Designing a nanobody against the HicA toxin

One glutamine, on a helix of the target, is touched by all three binding loops of the starting nanobody. The target is HicA, the toxin of a toxin-antitoxin pair from Alphaproteobacteria, and the site spans this helix and the neighboring strands. Computation, rather than measurement, supplies every structure here and decides whether a substitution strengthens, weakens or maintains binding.

Target sequence: MDHRHRKVLHALFAHPVSGNINFTSVQHMLTELGADIDNRSGARIGVTLKGHTVVFHHAHKTLPVEEVLQVKKFLTDSGIDPADYPV

Starting nanobody: EVQLLESGGGLVQPGGSLRLSCAASGRTSSISSMGWFRQAPGKGREFVATINEITGRTYYGDSVKGRFTISRDNSKNTAYLQMNSLRAEDTAVYYCAASYALLTPEDREDDVEYWGQGTQVTVSS

Backbone model:
């Protein structure tokens, strides 16, 4: 995985939770992990990876903290561990 | 696939109380919100209440704030809607809803991924 995307992955798991993570960067990182991206109506983005699905609102350049937590859980449930992608 | 099994409901006098339950089964790990919408005769489905499955934060429609309380059990697979101070205008079919998205009062029924079978609530003097 691209080093830029490894940084995005680690940022999603940072403590405290960051409210400054770029949405488009997360979308590109998810695609590199093999996720399917589905553009839905109303600025919604559906993401499927290894049988797990999450839906976000892409209303702003950065992810709201609640969506960061949502993505973090989605990645964990999908078996993605940041330790496997060292920066 | 997620299946939602609802229980509760019935006939109650104005000012009375009811408690609805919704048990989720199947691949529930991806569900980000659970809650209820309701549908009165001749109307669309109206947002009632949801709970964020990750944080536990709750959201309520304006018409039910202060009267209805949404909660979950420890397993987080069952949601409950405590409905107090019921009014005739609360008469509707109540549908349990589950979504991969975080559902708030601004969201509509097309953001819901799974629906329960519906439970009739009738408030009649």
């Amino acid at each position: 995985m691209d080093h830029r995307h490894r940084k995005v992955l680690h940022a999603l798991f940072a403590h405290p939770v960051s409210g400054n993570i770029n949405f488009t960067s997360v979308q590109h990182m998810l695609t590199e992990l093999g996720a399917d991206i589905d553009n839905r109506s109303g600025a919604r983005i559906g993401v499927t990876l290894k049988g797990h699905t999450v839906v976000f609102h892409h209303a702003h350049k950065t992810l709201p903290v609640e969506e960061v937590l949502q993505v973090k859980k989605f990645l964990t449930d999908s078996g993605i561990d940041p330790a496997d992608y060292p920066v | 696939e997620v299946q939602l099994l609802e229980s509760g409901g019935g006939l109650v006098q104005p000012g009375g109380s009811l408690r609805l339950s919704c048990a989720a089964s199947g691949r529930t790990s991806s569900i980000s919100s659970m809650g209820w919408f309701r549908q009165a005769p001749g109307k669309g489905r109206e947002f009632v209440a949801t709970i964020n499955e990750i944080t536990g934060r709750t959201y309520y429609g304006d018409s039910v704030k202060g009267r209805f309380t949404i909660s979950r059990d420890n397993s987080k697979n069952t949601a409950y809607l405590q409905m107090n101070s019921l009014r005739a205008e609360d008469t509707a079919v109540y549908y349990c809803a589950a979504s991969y998205a975080l559902l708030t009062p601004e969201d509509r029924e097309d953001d819901v991924e799974y629906w329960g079978q519906g439970t009739q609530v009738t408030v009649s003097s």

Numbering is sequential along each chain, and target residues are always marked as such. Ser32 of CDR1, Ile54 of CDR2, and Tyr100 and Leu102 of CDR3 converge on the glutamine, target Gln70. Each variant is made from, and compared with, the best design so far, called the parent sequence.

1. The first variant combines R27N in CDR1 with E113K in CDR3. Arg27 only grazes target Gly51, while Glu113 forms a salt bridge with target Arg40. Against the parent sequence, the variant is at a large disadvantage in predicted binding. No reliable complex emerges, but a lysine facing target Arg40 plausibly brings charge repulsion.

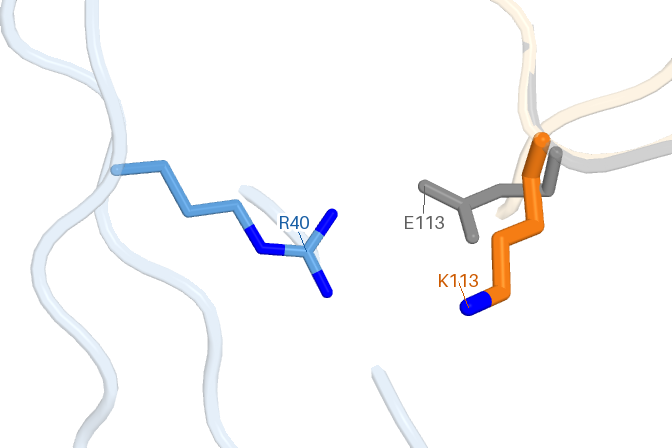
E113K is laid onto the parent's pose near target Arg40, with the old side chain gray, the new one orange and the target blue. Each close-up shows one of several predicted models, with close polar atoms joined by dashes; a bond that most other predictions lack is treated as absent in the text.

2. S29G in CDR1 comes with E113F. The backbone of Ser29 hydrogen-bonds to target Lys73, and Glu113 pairs with target Arg40. The computed verdict is improved binding, and both substitutions are carried forward. Gly29 keeps the backbone bond, and Phe113 rests against target Val55, on which Tyr100 stops packing. A nonpolar contact may more than repay the lost salt bridge, though the flexibility of glycine could also contribute.

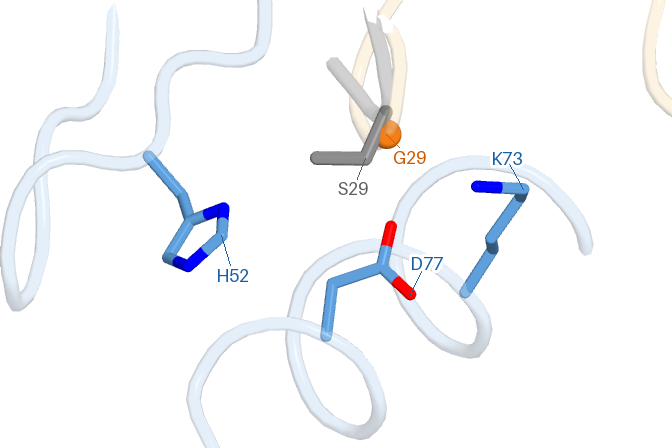
S29G is shown with target His52, Lys73 and Asp77.

3. Y100F and L102V both alter CDR3. Tyr100 lies against target Thr53 and Val54, with backbone hydrogen bonds to target Val55 and Gln70, while Leu102 covers target Glu66 and Gln70. Following these substitutions, the modelled complex is far less stable, and the parent sequence stays. The variant cannot be placed with confidence. Phenylalanine preserves the ring, so the likelier cause is valine, which may be too short to reach the helix.

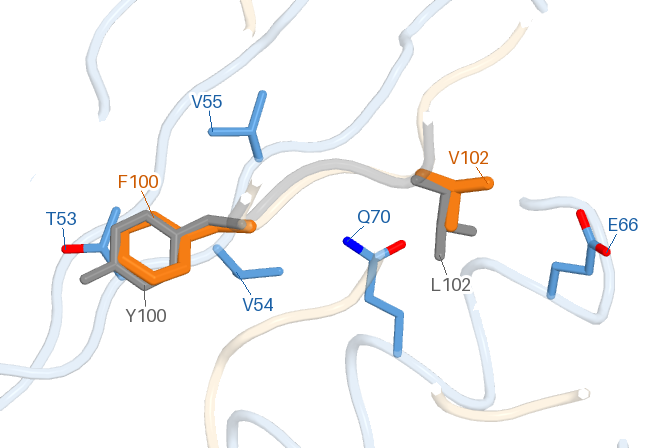
Y100F and L102V are shown with target Thr53, Val54, Val55, Glu66 and Gln70.

4. I54S in CDR2 is paired with A101M in CDR3. Ile54 leans on target Leu69, Gln70 and Lys73, and Ala101 sits against target Val55. With both in place, predicted binding falls sharply, and neither is kept. There is no trustworthy structure to inspect, but serine probably gives up nonpolar contact with the helix, and methionine may crowd the strand.

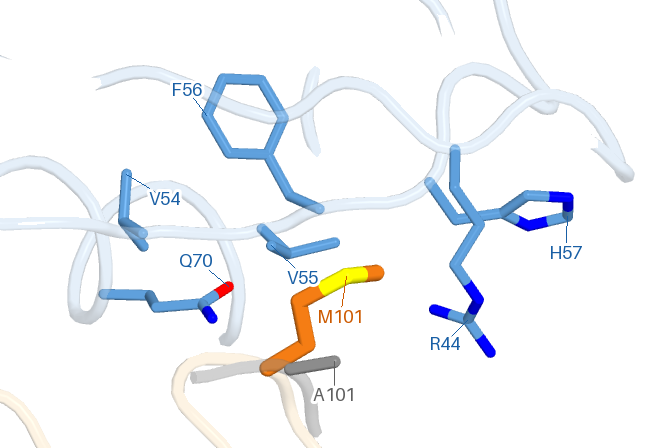
A101M is laid onto the parent's pose among target Arg44, Val55, His57 and Gln70.

5. G29Y and S30E change adjacent CDR1 residues. Gly29 bonds through its backbone to target Lys73, and Ser30 lightly brushes target His52, Thr53, Lys73 and Asp77. The computed effect is strongly unfavorable for binding, so the parent sequence stands. The new contacts are uncertain. The loop may lack room for a tyrosine ring, a long glutamate, or both.

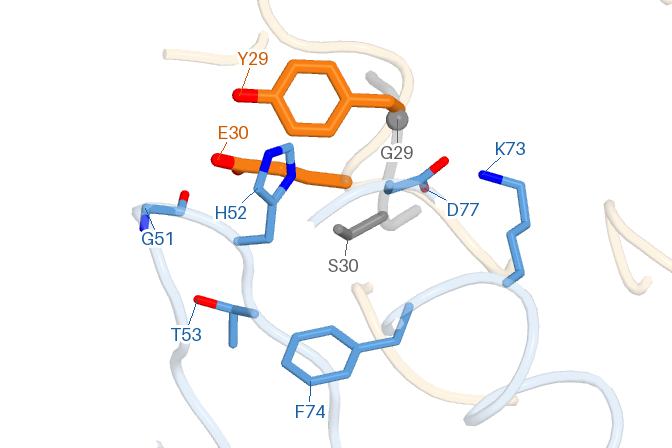
G29Y and S30E are laid onto the parent's pose near target His52, Thr53, Lys73 and Asp77.

6. S30N and L102F replace the loosely engaged Ser30 and the leucine covering target Glu66 and Gln70. So edited, the nanobody is expected to bind less strongly, and the pair is dropped. Asn30 gains hydrogen bonds to target His52, Asp77 and the Thr53 backbone, and Phe102 keeps the leucine's partners. However, Ser32 and Ile54 stop packing against target Gln70, and Tyr59 loses its hydrogen bond to target Glu66. The larger ring may push its neighbors off the helix, outweighing the local gains.

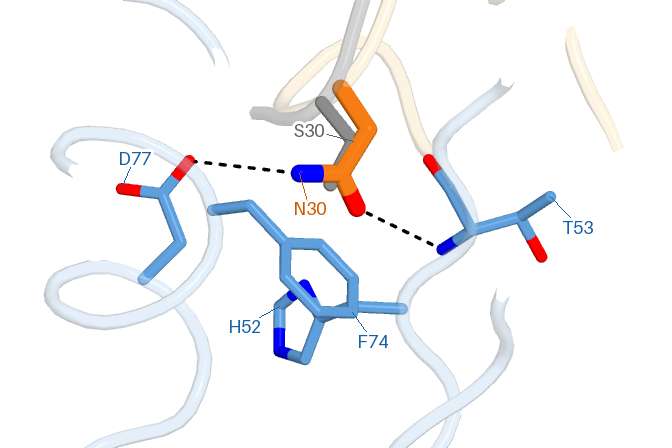
S30N is shown with target His52, Thr53, Phe74 and Asp77.

7. N52S in CDR2 comes with R108E in CDR3. Asn52 just reaches target Glu66, and Arg108 has no lasting contact with HicA. In predicted binding, variant versus parent sequence is about a tie, and the parent is retained. Ser52 and Thr55 now hydrogen-bond to target Glu66, but Arg57 and Tyr59 let go of it, and Ile54 leaves target Lys73. One set of contacts seems to replace another of similar worth.

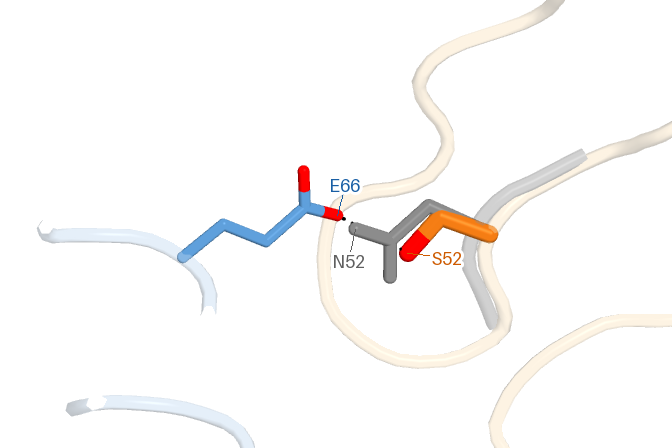
N52S is shown beside target Glu66.

8. N52D is combined with Y100I. Asn52 lies at the fringe of target Glu66, and the Tyr100 ring covers target Thr53 and Val54. The computed verdict is greatly reduced binding, and both are discarded. No dependable pose is found. Aspartate may be repelled by target Glu66, and branched isoleucine may fit the strand less well than a flat ring.

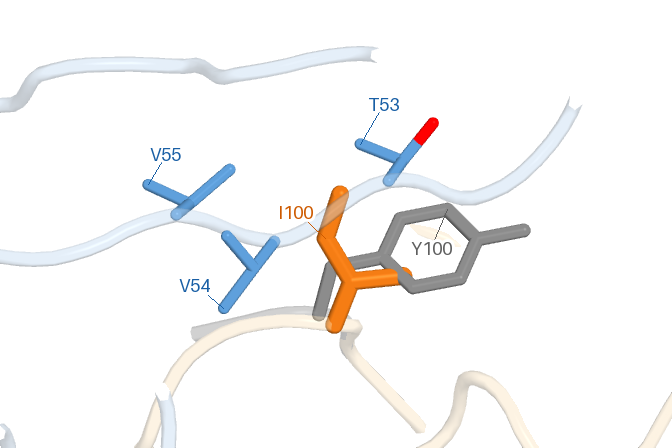
Y100I is laid onto the parent's pose against target Thr53, Val54 and Val55.

9. S30H and A101V enlarge two small residues. Ser30 skims the surface around target His52, and Ala101 touches target Val55. After these substitutions, the complex is predicted to be much less stable, and the parent sequence continues. The geometry is unresolved, but both variants that enlarge Ala101 fare badly, which suggests a tight space. An effect of the histidine cannot be excluded.

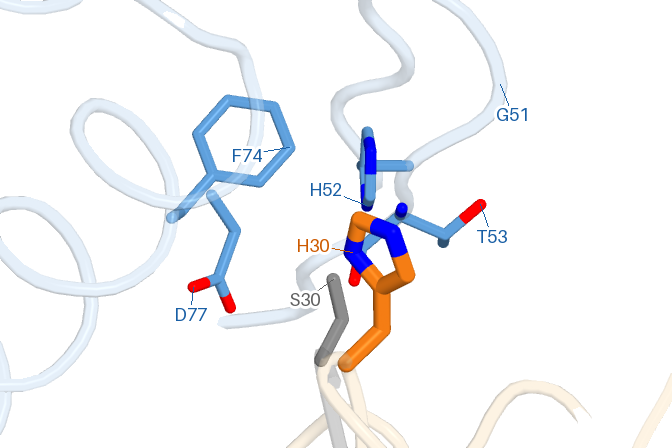
S30H is laid onto the parent's pose near target His52, Thr53 and Asp77.

10. S30D is paired with Y100F. Ser30 has only glancing contacts, while Tyr100 lies along target Thr53 and Val54. With these in place, predicted binding rises, and the variant becomes the parent sequence. Asp30 nestles against target His52 and Thr53, hydrogen-bonding to the histidine and to the threonine's backbone. These bonds may outweigh the nearby like charge of target Asp77. Phe100 keeps the backbone bonds and packs against target Thr53 and Val55. The credit cannot be divided, but the tolerance of Phe100 here points toward L102V as the trouble in variant 3.

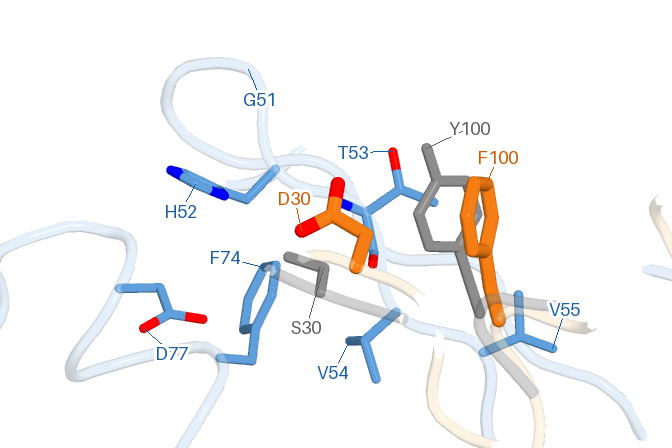
S30D and Y100F are shown with target His52, Thr53, Val55 and Asp77.

11. D111Q and F113Y lie late in CDR3, where Asp111 forms a salt bridge with target Arg44 and Phe113 touches target Val55. The predicted effect on binding is very unfavorable, and neither is adopted. The model settles on no convincing arrangement. Neutral glutamine cannot form the salt bridge, which may explain the loss, although the added hydroxyl could also fit poorly.

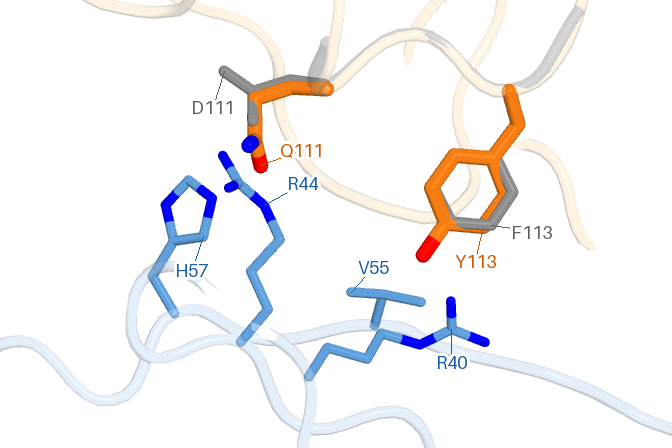
D111Q and F113Y are laid onto the parent's pose near target Arg40, Arg44, Val55 and His57.

12. I54E and L102S make two nonpolar residues polar. Ile54 rests on target Gln70 and Lys73, and Leu102 on target Glu66 and Gln70. Edited this way, the nanobody is predicted to bind far less strongly, so the parent sequence remains. No new contacts can be assigned with confidence. Although these helix residues have polar tips, their carbon stems probably favor nonpolar partners.

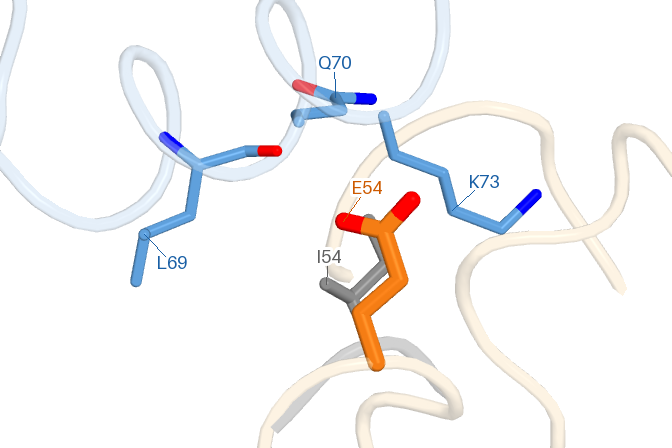
I54E is laid onto the parent's pose beside target Leu69, Gln70 and Lys73.

13. F100L and L102F exchange two side chains. Phe100 contacts target Thr53 and Val55, and Leu102 contacts target Glu66 and Gln70. In the computed binding comparison, the advantage goes to the parent sequence. Leu100 keeps the same partners, Phe102 adds target Glu67, and Ile54 gains target Leu69, so the contacts do not explain the decline. L102F also appears in variant 6, hinting that a ring fits this position poorly.

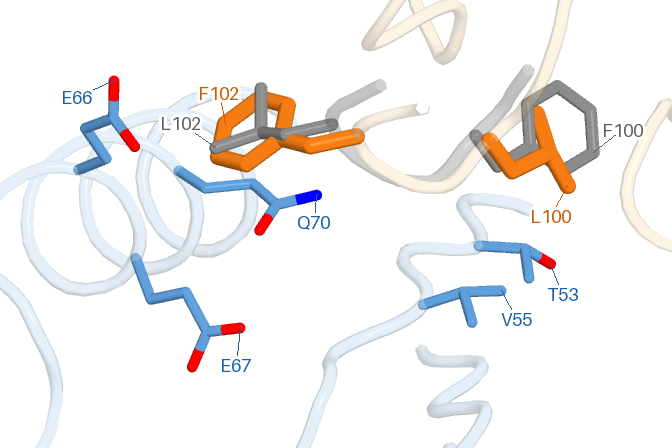
F100L and L102F are shown with target Thr53, Val55, Glu66, Glu67 and Gln70.

14. D107Y and R108G remove two charges from CDR3. Asp107 forms a salt bridge with target Arg44, while Arg108 has no regular partner on HicA. The computed verdict is greatly improved binding, and both join the parent sequence. Tyr107 lies against target His57, and Gly108 makes no persistent contact. Elsewhere, Asp111 gains a hydrogen bond to target His57, and Asn52 gains one to target Glu66. Aromatic packing may be worth more than the salt bridge, and glycine may help the loop settle, but their shares are not separated.

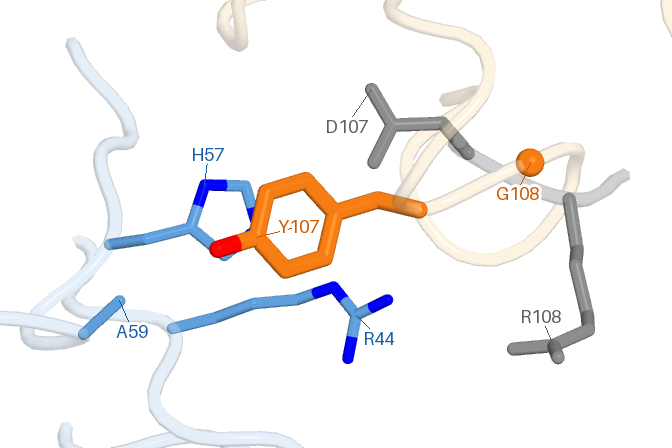
D107Y and R108G are shown with target Arg44, His57 and Ala59.

15. G29S and D30S restore the original CDR1 serines. Gly29 bonds to target Lys73, and Asp30 to target His52 and Thr53. Following the reversion, the modelled complex is less stable, and the parent sequence is kept. Ser29 preserves the backbone bond, but Ser30 scarcely reaches target His52 and Thr53. Loss of the aspartate's bonds and packing is the likely cost.

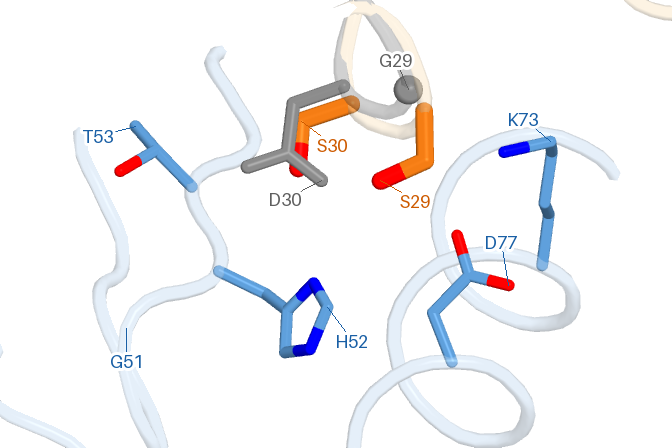
G29S and D30S are shown with target His52, Thr53, Lys73 and Asp77.

16. Y107D and F113R replace the rings that touch target His57 and Val55, respectively. With these in place, predicted binding falls, and the parent sequence holds. Asp107 regains its salt bridge to target Arg44, but Arg113 finds no steady partner. The hydrogen bonds from Asn52 to target Glu66 and from Asp111 to target His57 also disappear. The salt bridge apparently cannot make up for these losses.

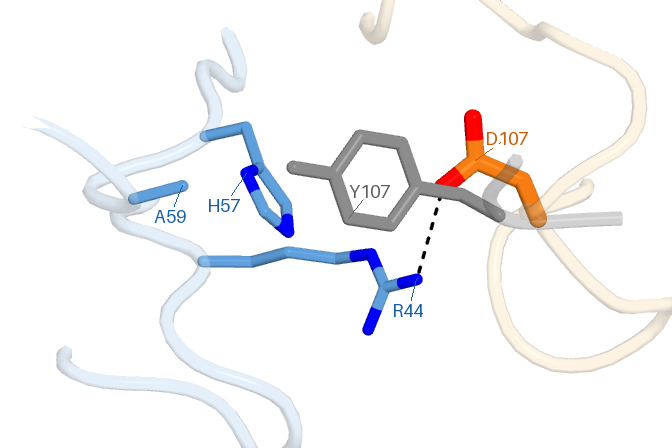
Y107D is shown with target Arg44, His57 and Ala59.

The best design overall is variant 14, which carries S29G, S30D, Y100F, D107Y, R108G and E113F. It is predicted to bind far better than the starting nanobody, and its interface is modelled with confidence.

Final sequence: EVQLLESGGGLVQPGGSLRLSCAASGRTGDISSMGWFRQAPGKGREFVATINEITGRTYYGDSVKGRFTISRDNSKNTAYLQMNSLRAEDTAVYYCAASFALLTPEYGEDDVFYWGQGTQVTVSS

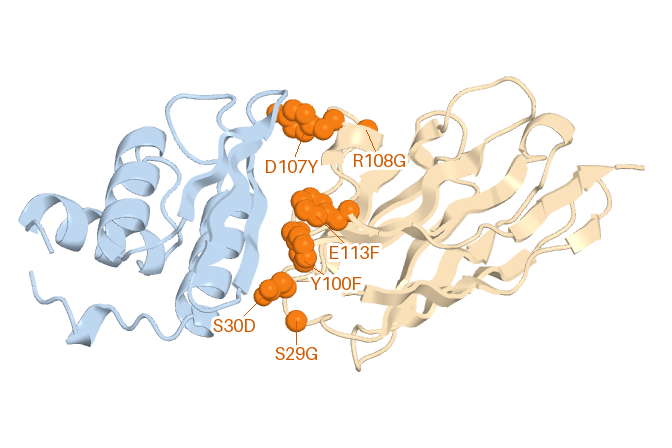
The whole final complex has the target in pale blue and the nanobody in pale orange, with side chains that differ from the start as orange spheres.

Along the HicA strands, the predictions favor backbone pairing and aromatic packing. Phe100 bonds backbone to backbone with target Val55, which a small Ala101 and the ring of Phe113 also touch. Tyr107, alongside Gly108, covers target His57. Two aspartates supply polar anchors: Asp111 for target Arg44 and His57, and Asp30, alongside Gly29, for target His52 and Thr53.

On the helix, the predictions favor aliphatic Ile54 and Leu102 around target Gln70, with a hydrogen bond from Ser32, while Asn52, Arg57 and Tyr59 give target Glu66 polar partners. They argue against polar residues at binder positions 54 and 102, a shorter or aromatic side chain at 102, added bulk at 29 or 101, loss of the charge at 111, and positive charge at 113. Because the substitutions come in pairs, each of these preferences remains an inference.